Designing a minibinder against a calcium-binding protein from Oscillatoriales

Our target is a calcium-binding protein from Oscillatoriales, possibly just one domain of it. The site lies toward the C-terminal end of the chain, on a beta strand and the loops and short helices around it.

Here is the target: MSFAIFNETYYLSNYPDVQAAVNARIVSSGLDHFRNIGITEGRTLVSPAFDEQTYLARNPDVAEAVRNGIFKSGLQHFIISGEAEGRSGIPTEGPNPTTFFNEKAYLLSNIDVATQVRLGTFKSGLEHYQKVGYAEGRIGFFDGSAASDVITAFGARTQIYGVDVTSVVVDNAGETYDIRTTSVGNNEIDTLIGGAGQDEFVLGYGRLPTTTAFAGTQAFYLNSKDSGSDDYAFILNFEDGKDTIVLSGPPSQYILVPQGSTGRYLIYTTSNSNLGKQSDLVAVIDGNPDLAILNPVDALKSGYTRLG

And here is the starting minibinder, 66 residues long: MRRRDDDDRYLRFVQLEDGEWELMNREEFREYRRRHPDNFQYRNGPNTPETRREFREFLREHRRRR

Modelled complex:
């Protein structure tokens, strides 16, 4: 059971009675209200990443269970078991996210799970992730190929790659990566569809500050033979305040272009620090989030820029 | 657990609609975006004396090339 889908701001904005109860200190938060009251009342407006009608339409077995009173809502089913089963209430259509689960990356980052799989306790890292790992807050890894892909993800904490990833290693704090890929997004337009949890859209890799066995820095989608539009990541269902864009190198390397009238947010990289020089499109976000530098890092220390 | 940087640790180097450049903190930038939804771009840079000096030199060079 996971409440990772829950968005405090979204819930309170859709339920003024709950906002009033929080303001009056009758409940401590929207989440506290939802866990104890709202879910059993059948409240479903908890996130832009979950649409009740969409969930029920995609899952007729759940719709039947709701009609029979077994669940109060599709959202209740999703929280109890549906997310772990890889079911989706995301308004944007996309492939089954279990298709993109990177088994090797999960096992490399979770040696205890790799042992359990070898011993037959779980059939795979994916099975462990679905039954146990996502509820424990383990990071799910989702990647594409060397070709243009539409990639979806699921779970409480995810990393989403448009490129073909051969390994990812996360430190004990869950922050530093040692990433190896067979592609870097050249001539690819990948669609990366955010899930219900905290999603990291990884658009490059950097130098790990704790080792000398470093793969070096690489931004994805750098190299286009046309006006810079041949390769980029198209990011859907980005949740402001919850999701993260992960870029290679220092913040000054990136030019950011919010387009309020079209509801898009463009991210470019440049080959030098001089403003106005040639730049390459790296990403387009479908939305207009208020991005800021997260967990401030000197590029010399981490090799990454994180926006969210 | 997720922490945004302090508004004052990073500055935004904003190219305005008329092509001129300004330094803004996050709050100033949010207010600018509210009034001007399009036709600007920006970079992030650390709020240090070195960065501010580099920006002033950039402005001087930019004006010469006008």

Every structure and binding effect we discuss is a prediction from modelled interfaces, with nothing measured. Residues numbered up to 66 are the binder's here, and those in the two and three hundreds are the target's. At the outset, the binder's third strand lies along target L256, and its first helix faces the loop around target D290. Each variant is built on the running best and compared with it.

1. The N44L variant is predicted to bind the target more tightly than the starting design. In the third strand, asparagine rests against target I293, whereas leucine reaches both I293 and L256. A nonpolar side chain probably suits these two hydrophobic neighbours better than an amide does. We carry N44L forward.

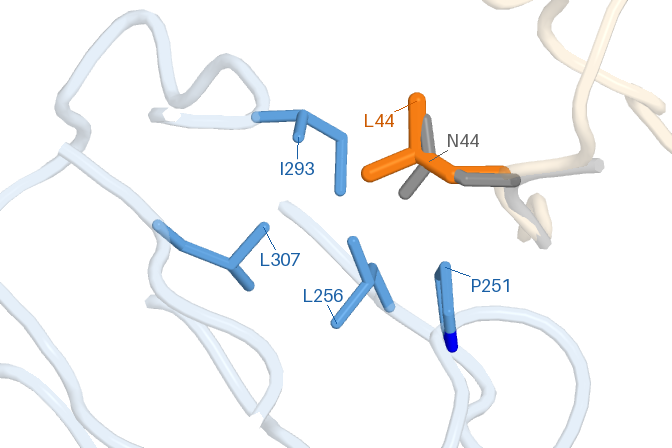
N44L among target P251, L256, I293 and L307, with the old side chain in gray, the new one in orange and target residues in blue. Only one of the repeated predictions is pictured each time, with dashes for its possible hydrogen bonds; the description keeps to bonds found in a majority of the models.

2. R4Y we can annotate as probably neutral for predicted binding. This loop arginine has a salt bridge to target D240 and hydrogen bonds to the backbone of D290 and G308. Tyrosine gives those up, pairs its backbone with I293 and lies along L294, N295 and P296. The exchange may simply balance, and we keep R4.

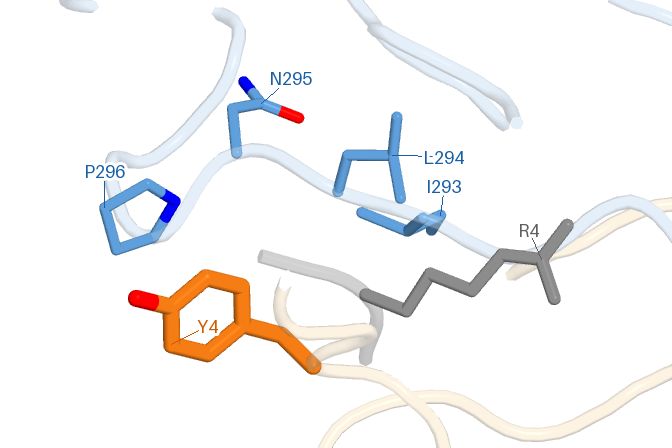
R4Y beside target I293, L294, N295 and P296, with the old binder overlaid on the new pose.

3. Binding after R3F+Y42V is predicted to be weaker. Loop position 3 loses a backbone hydrogen bond to target N295 and only grazes L294. In the third strand, valine preserves the backbone pairing with target L256, but loses tyrosine's packing against L256, P258 and Y265 and its hydrogen bond to Y265. Either change could be responsible, and neither is kept.

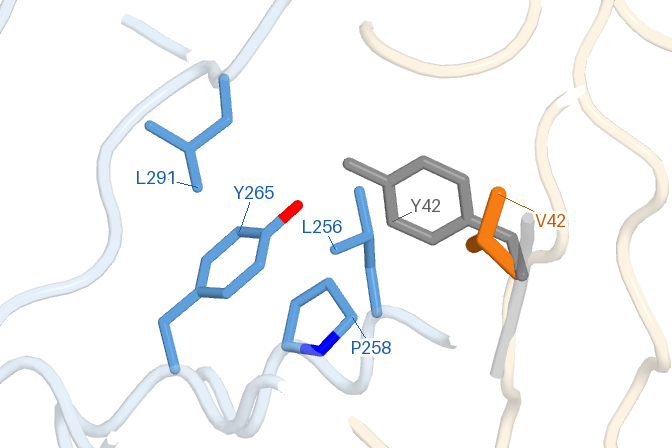
Y42V with target L256, P258, Y265 and L291.

4. For L44R, the direction of predicted binding is steeply downward. Leucine sits against target L256 and I293, but with arginine the binder cannot be placed reliably, so we have no new contacts to read. The likely problem is a charge pushed into a hydrophobic patch. L44 stays.

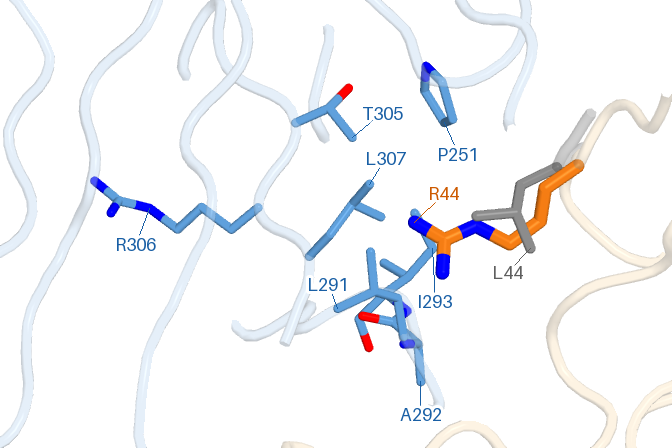
L44R overlaid on the earlier pose, near target P251, L291, A292, I293 and L307.

5. Once L44K is in the sequence, affinity is expected to be far lower. Lysine leaves target L256 for a salt bridge with D290, and the binder shifts. New hydrogen bonds appear, but binder Y10 comes off I293, R26 loses its bridge to D290, and R33 comes off P258. As with arginine, the patch seems to reject a positive charge, so we retain leucine.

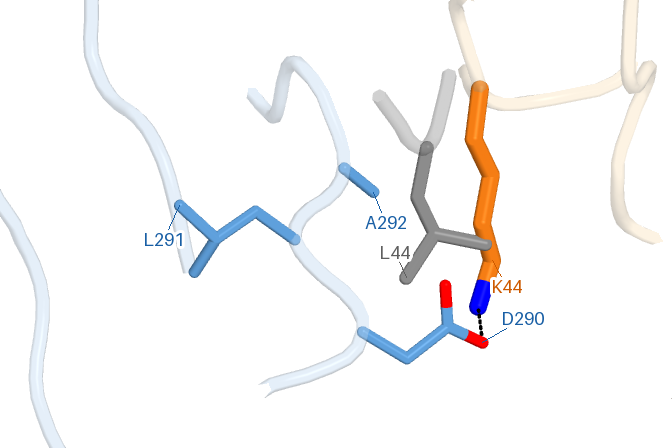
L44K by target D290, L291 and A292, with the old binder overlaid on the new pose.

6. Relative to the running best, P37A+Y42F seems to leave modelled complex formation unaffected. Alanine keeps the loop's contacts with target G260. Phenylalanine loses the hydrogen bond to target Y265 but still covers L256, P258 and Y265, while binder R2 gains a hydrogen bond to T244. Set beside the valine variant, this suggests that the ring matters more than its hydroxyl, though neither was tested alone. The running best stands.

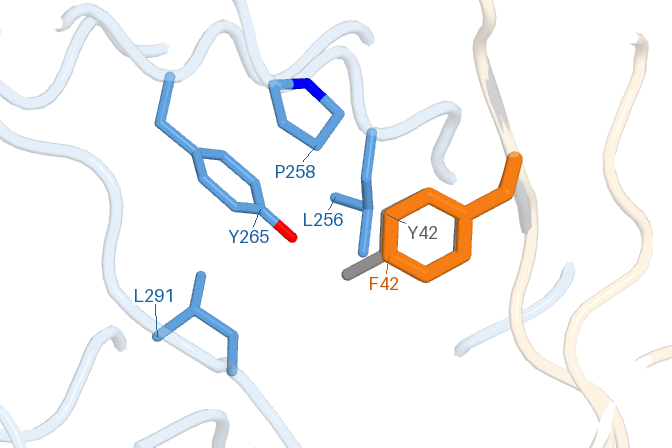
Y42F with target L256, P258, Y265 and L291.

7. The R9A variant is predicted to bind about as tightly as the running best. Neither side chain at this loop position makes lasting contact with the target, so there is apparently little to lose. We keep R9.

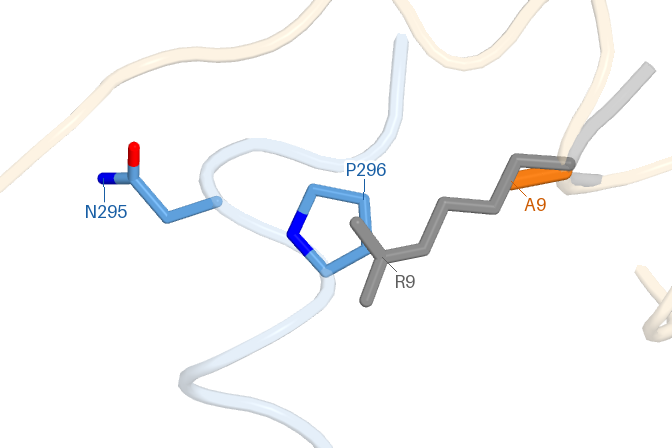
R9A near target N295 and P296.

8. D5Y+R33V goes down as probably a worse binder, by prediction. Loop position 5 loses its contacts with target A292 and I293. In the first helix, R33 lies against target P258 and hydrogen bonds to the N288 side chain and the backbone of N288 and P289, while valine holds none of them. We cannot divide the blame, and both changes are dropped.

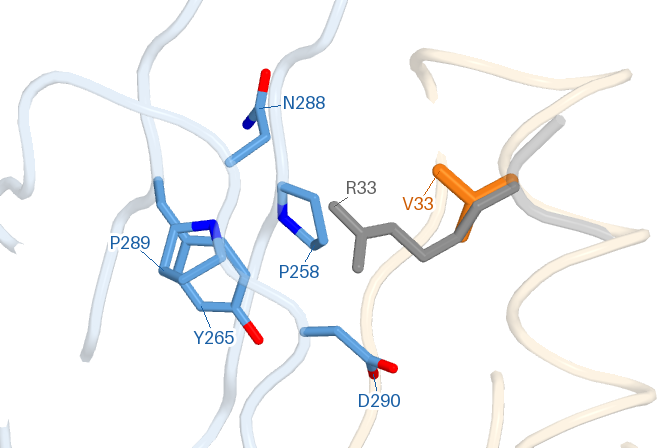
R33V with target P258, Y265, N288, P289 and D290.

9. Computed binding after R33Q is much weaker. Glutamine only brushes target P258 and N288, and arginine's hydrogen bonds are gone. This single change isolates position 33, where being polar is evidently not enough. The target loop probably needs arginine's reach and its several hydrogen bond donors, and R33 stays.

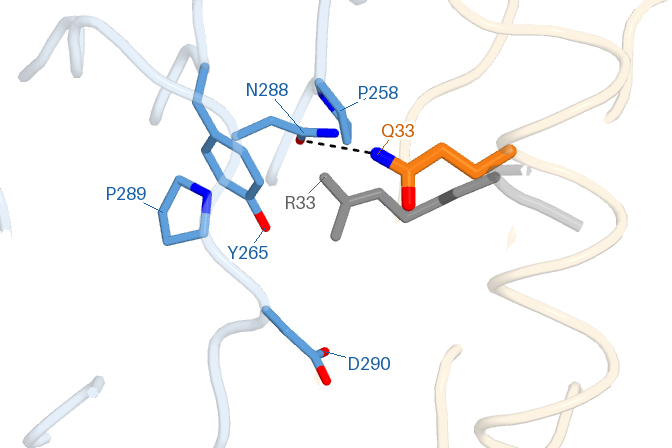
R33Q with target P258, Y265, N288, P289 and D290.

10. For R33M+Q41L, predicted binding heads sharply downward. Beforehand, R33 holds the target's N288 loop and Q41, in the third strand, rests on target I255. Afterward, no dependable arrangement emerges. Methionine is long but cannot donate arginine's hydrogen bonds, which may explain the result, although Q41L could contribute. We take neither.

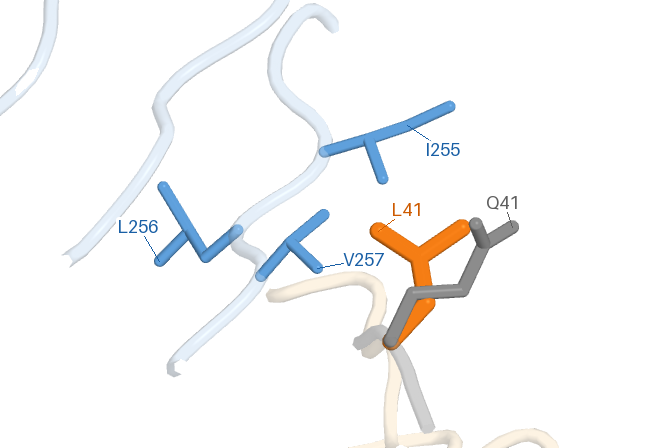
Q41L overlaid on the earlier pose, beside target I255, L256 and V257.

11. With R12H+R33M in place, affinity is expected to be far lower. R12, in the first strand, normally hydrogen bonds to the backbone of target L291, so two arginines that grip the target's main chain go at once. Again the binder finds no convincing position. That fits a need for R33 but leaves the effect of R12H unknown, and both arginines remain.

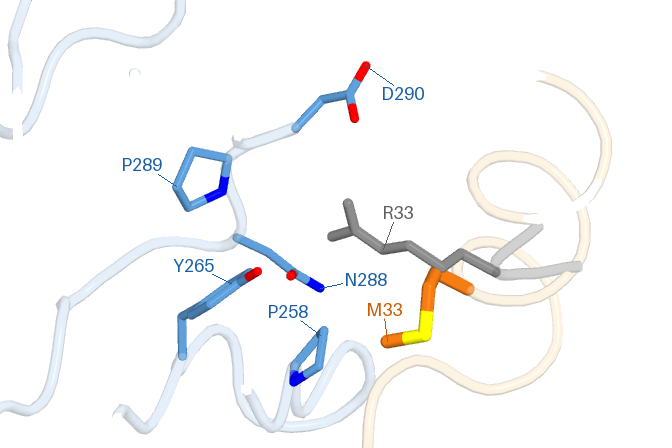
R33M overlaid on the earlier pose, with target P258, Y265, N288, P289 and D290.

12. Relative to the running best, Y10Q+R43Q seems to favor complex formation in the model. In the first strand, Y10 simply leans on target I293, whereas glutamine contacts A292 as well and hydrogen bonds to the I293 backbone. In the third strand, Q43 keeps arginine's contact with target I255 and adds hydrogen bonds to the backbone of S252, Y254 and G276. Nearby, binder Q41 gains hydrogen bonds to G276 and Q278, and W21 settles against G276. Amides both donate and accept hydrogen bonds, which plausibly suits this exposed main chain. We cannot credit either change alone, and both go forward.

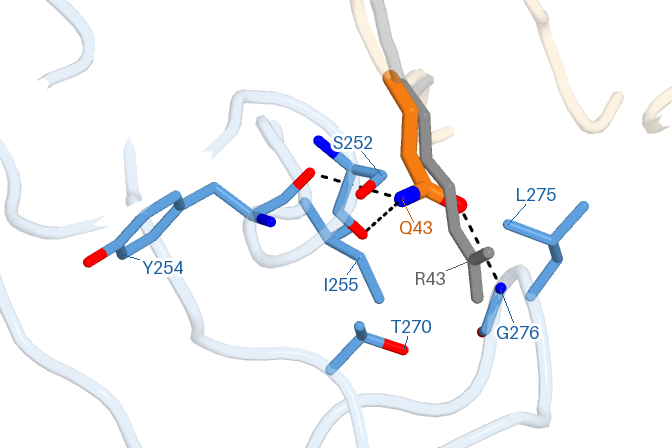
R43Q among target S252, Y254, I255, T270, L275 and G276.

13. The complex with the R4F variant is predicted to be about as tight as with the running best. Phenylalanine gives up the salt bridge to target D240 and the hydrogen bond to the D290 backbone and finds no stable partner, while binder Q43 picks up L275. As with tyrosine, the arginine's contacts look dispensable, perhaps because they are exposed to water. The change is not adopted.

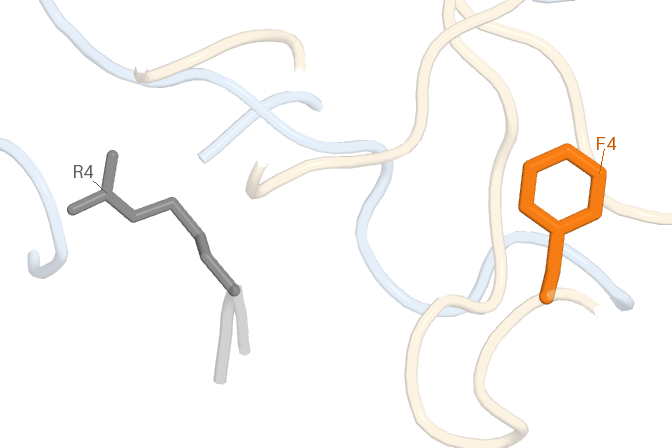
R4F with the old binder overlaid on the new pose and no target residue close enough to draw.

14. R9E+R26H we can mark as probably neutral for predicted binding. Position 9 skims target P296 either way. In the first helix, histidine replaces the salt bridge to target D290 with a hydrogen bond and packing on the same residue, and binder P46 gains contact with P296. That may be adequate compensation, but the running best is unchanged.

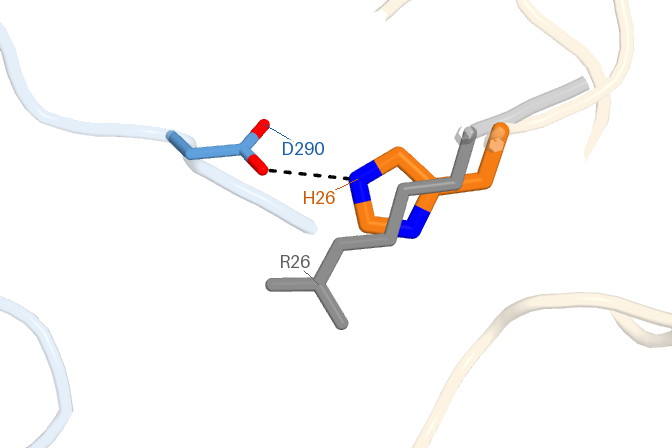
R26H beside target D290.

15. Modelled binding after R9E alone is about the same. The faint contact with target P296 disappears. Binder D7 takes over from Q10 against A292, and R33 loses its packing on P258, with no clear net effect. Alanine and glutamate are both tolerated here, so charge at position 9 seems unimportant. We leave R9 in place.

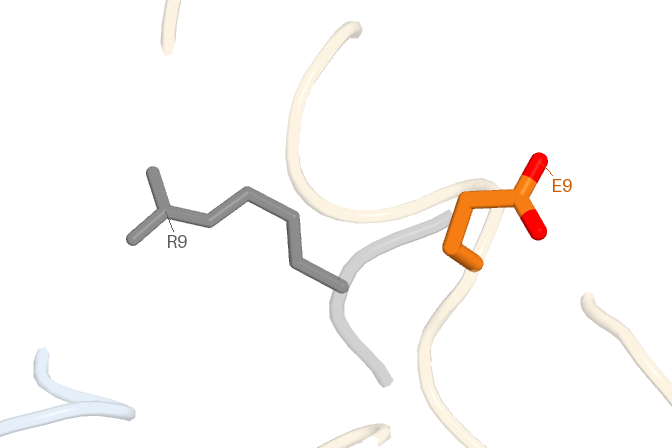
R9E with the old binder overlaid on the new pose and no target residue within drawing range.

16. For Q10K+G45N, the predicted direction of binding is downward. Lysine loses glutamine's hold on target A292 and I293, while asparagine, in the third strand, makes only glancing contact with S252 and I293. Binder W21, Q41 and Q43 all lose their contacts with target G276. Disturbing that network is a plausible cause, though either change might do it, and we discard both.

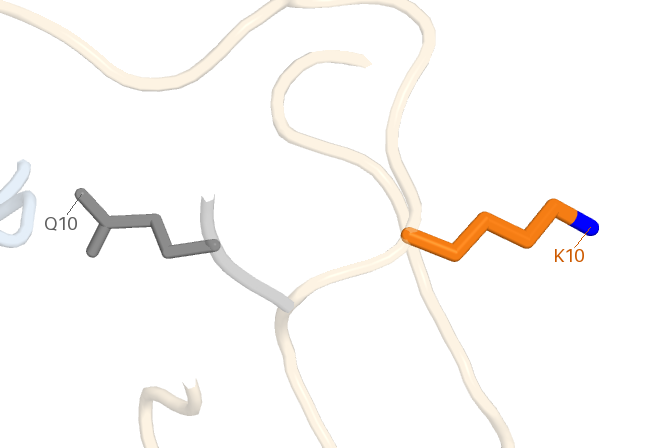
Q10K with the old binder overlaid on the new pose and no target residue near enough to show.

17. Once R9E+N39S is in the sequence, predicted affinity is far lower. No trustworthy pose is found. Since R9E alone is neutral, suspicion falls on N39S or on the combination. Yet N39, in the loop before the third strand, has no persistent target contact, so the contacts do not explain this result. It may help shape that loop. Neither change is kept.

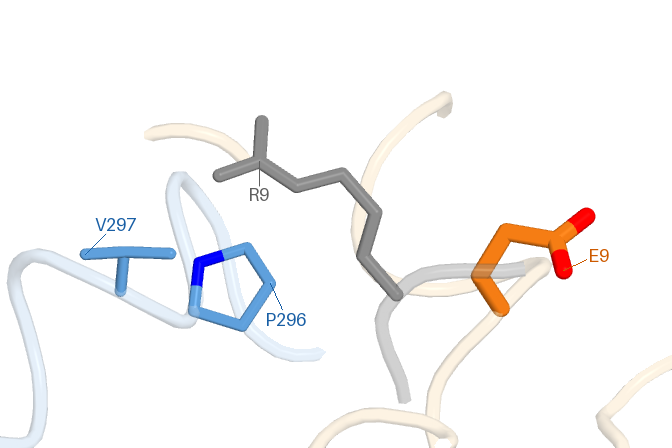
R9E overlaid on the earlier pose, near target P296 and V297.

The best design overall carries Y10Q+R43Q+N44L. It is predicted to bind better than the start, and its interface is modelled with confidence.

Here is its sequence: MRRRDDDDRQLRFVQLEDGEWELMNREEFREYRRRHPDNFQYQLGPNTPETRREFREFLREHRRRR

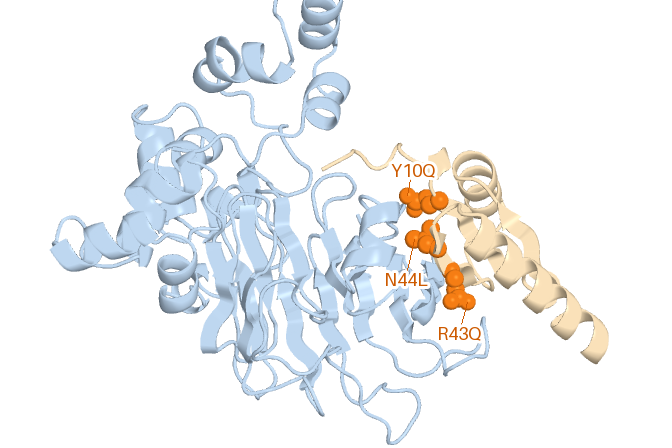
The final complex, with the target in pale blue, the binder in pale orange and the side chains of Y10Q+R43Q+N44L as orange spheres.

So what does this target want? The predictions favor a binder strand paired with target L256, carrying a hydrophobic side chain such as leucine at 44 against L256 and I293, and probably an aromatic ring at 42 over P258 and Y265. They favor arginine at binder position 33, reaching the backbone of target N288 and P289, and glutamines at 10 and 43, taken as a pair, bonding to the target's main chain. Binder positions 4 and 9 tolerate the replacements tried, and 26 and 37 appear to as well.

The predictions argue against a positive charge at 44 and against giving up R33. With less certainty, because these changes came in pairs, they also discourage shrinking position 42, putting lysine at 10 and replacing N39, even though that residue has no lasting contact with the target.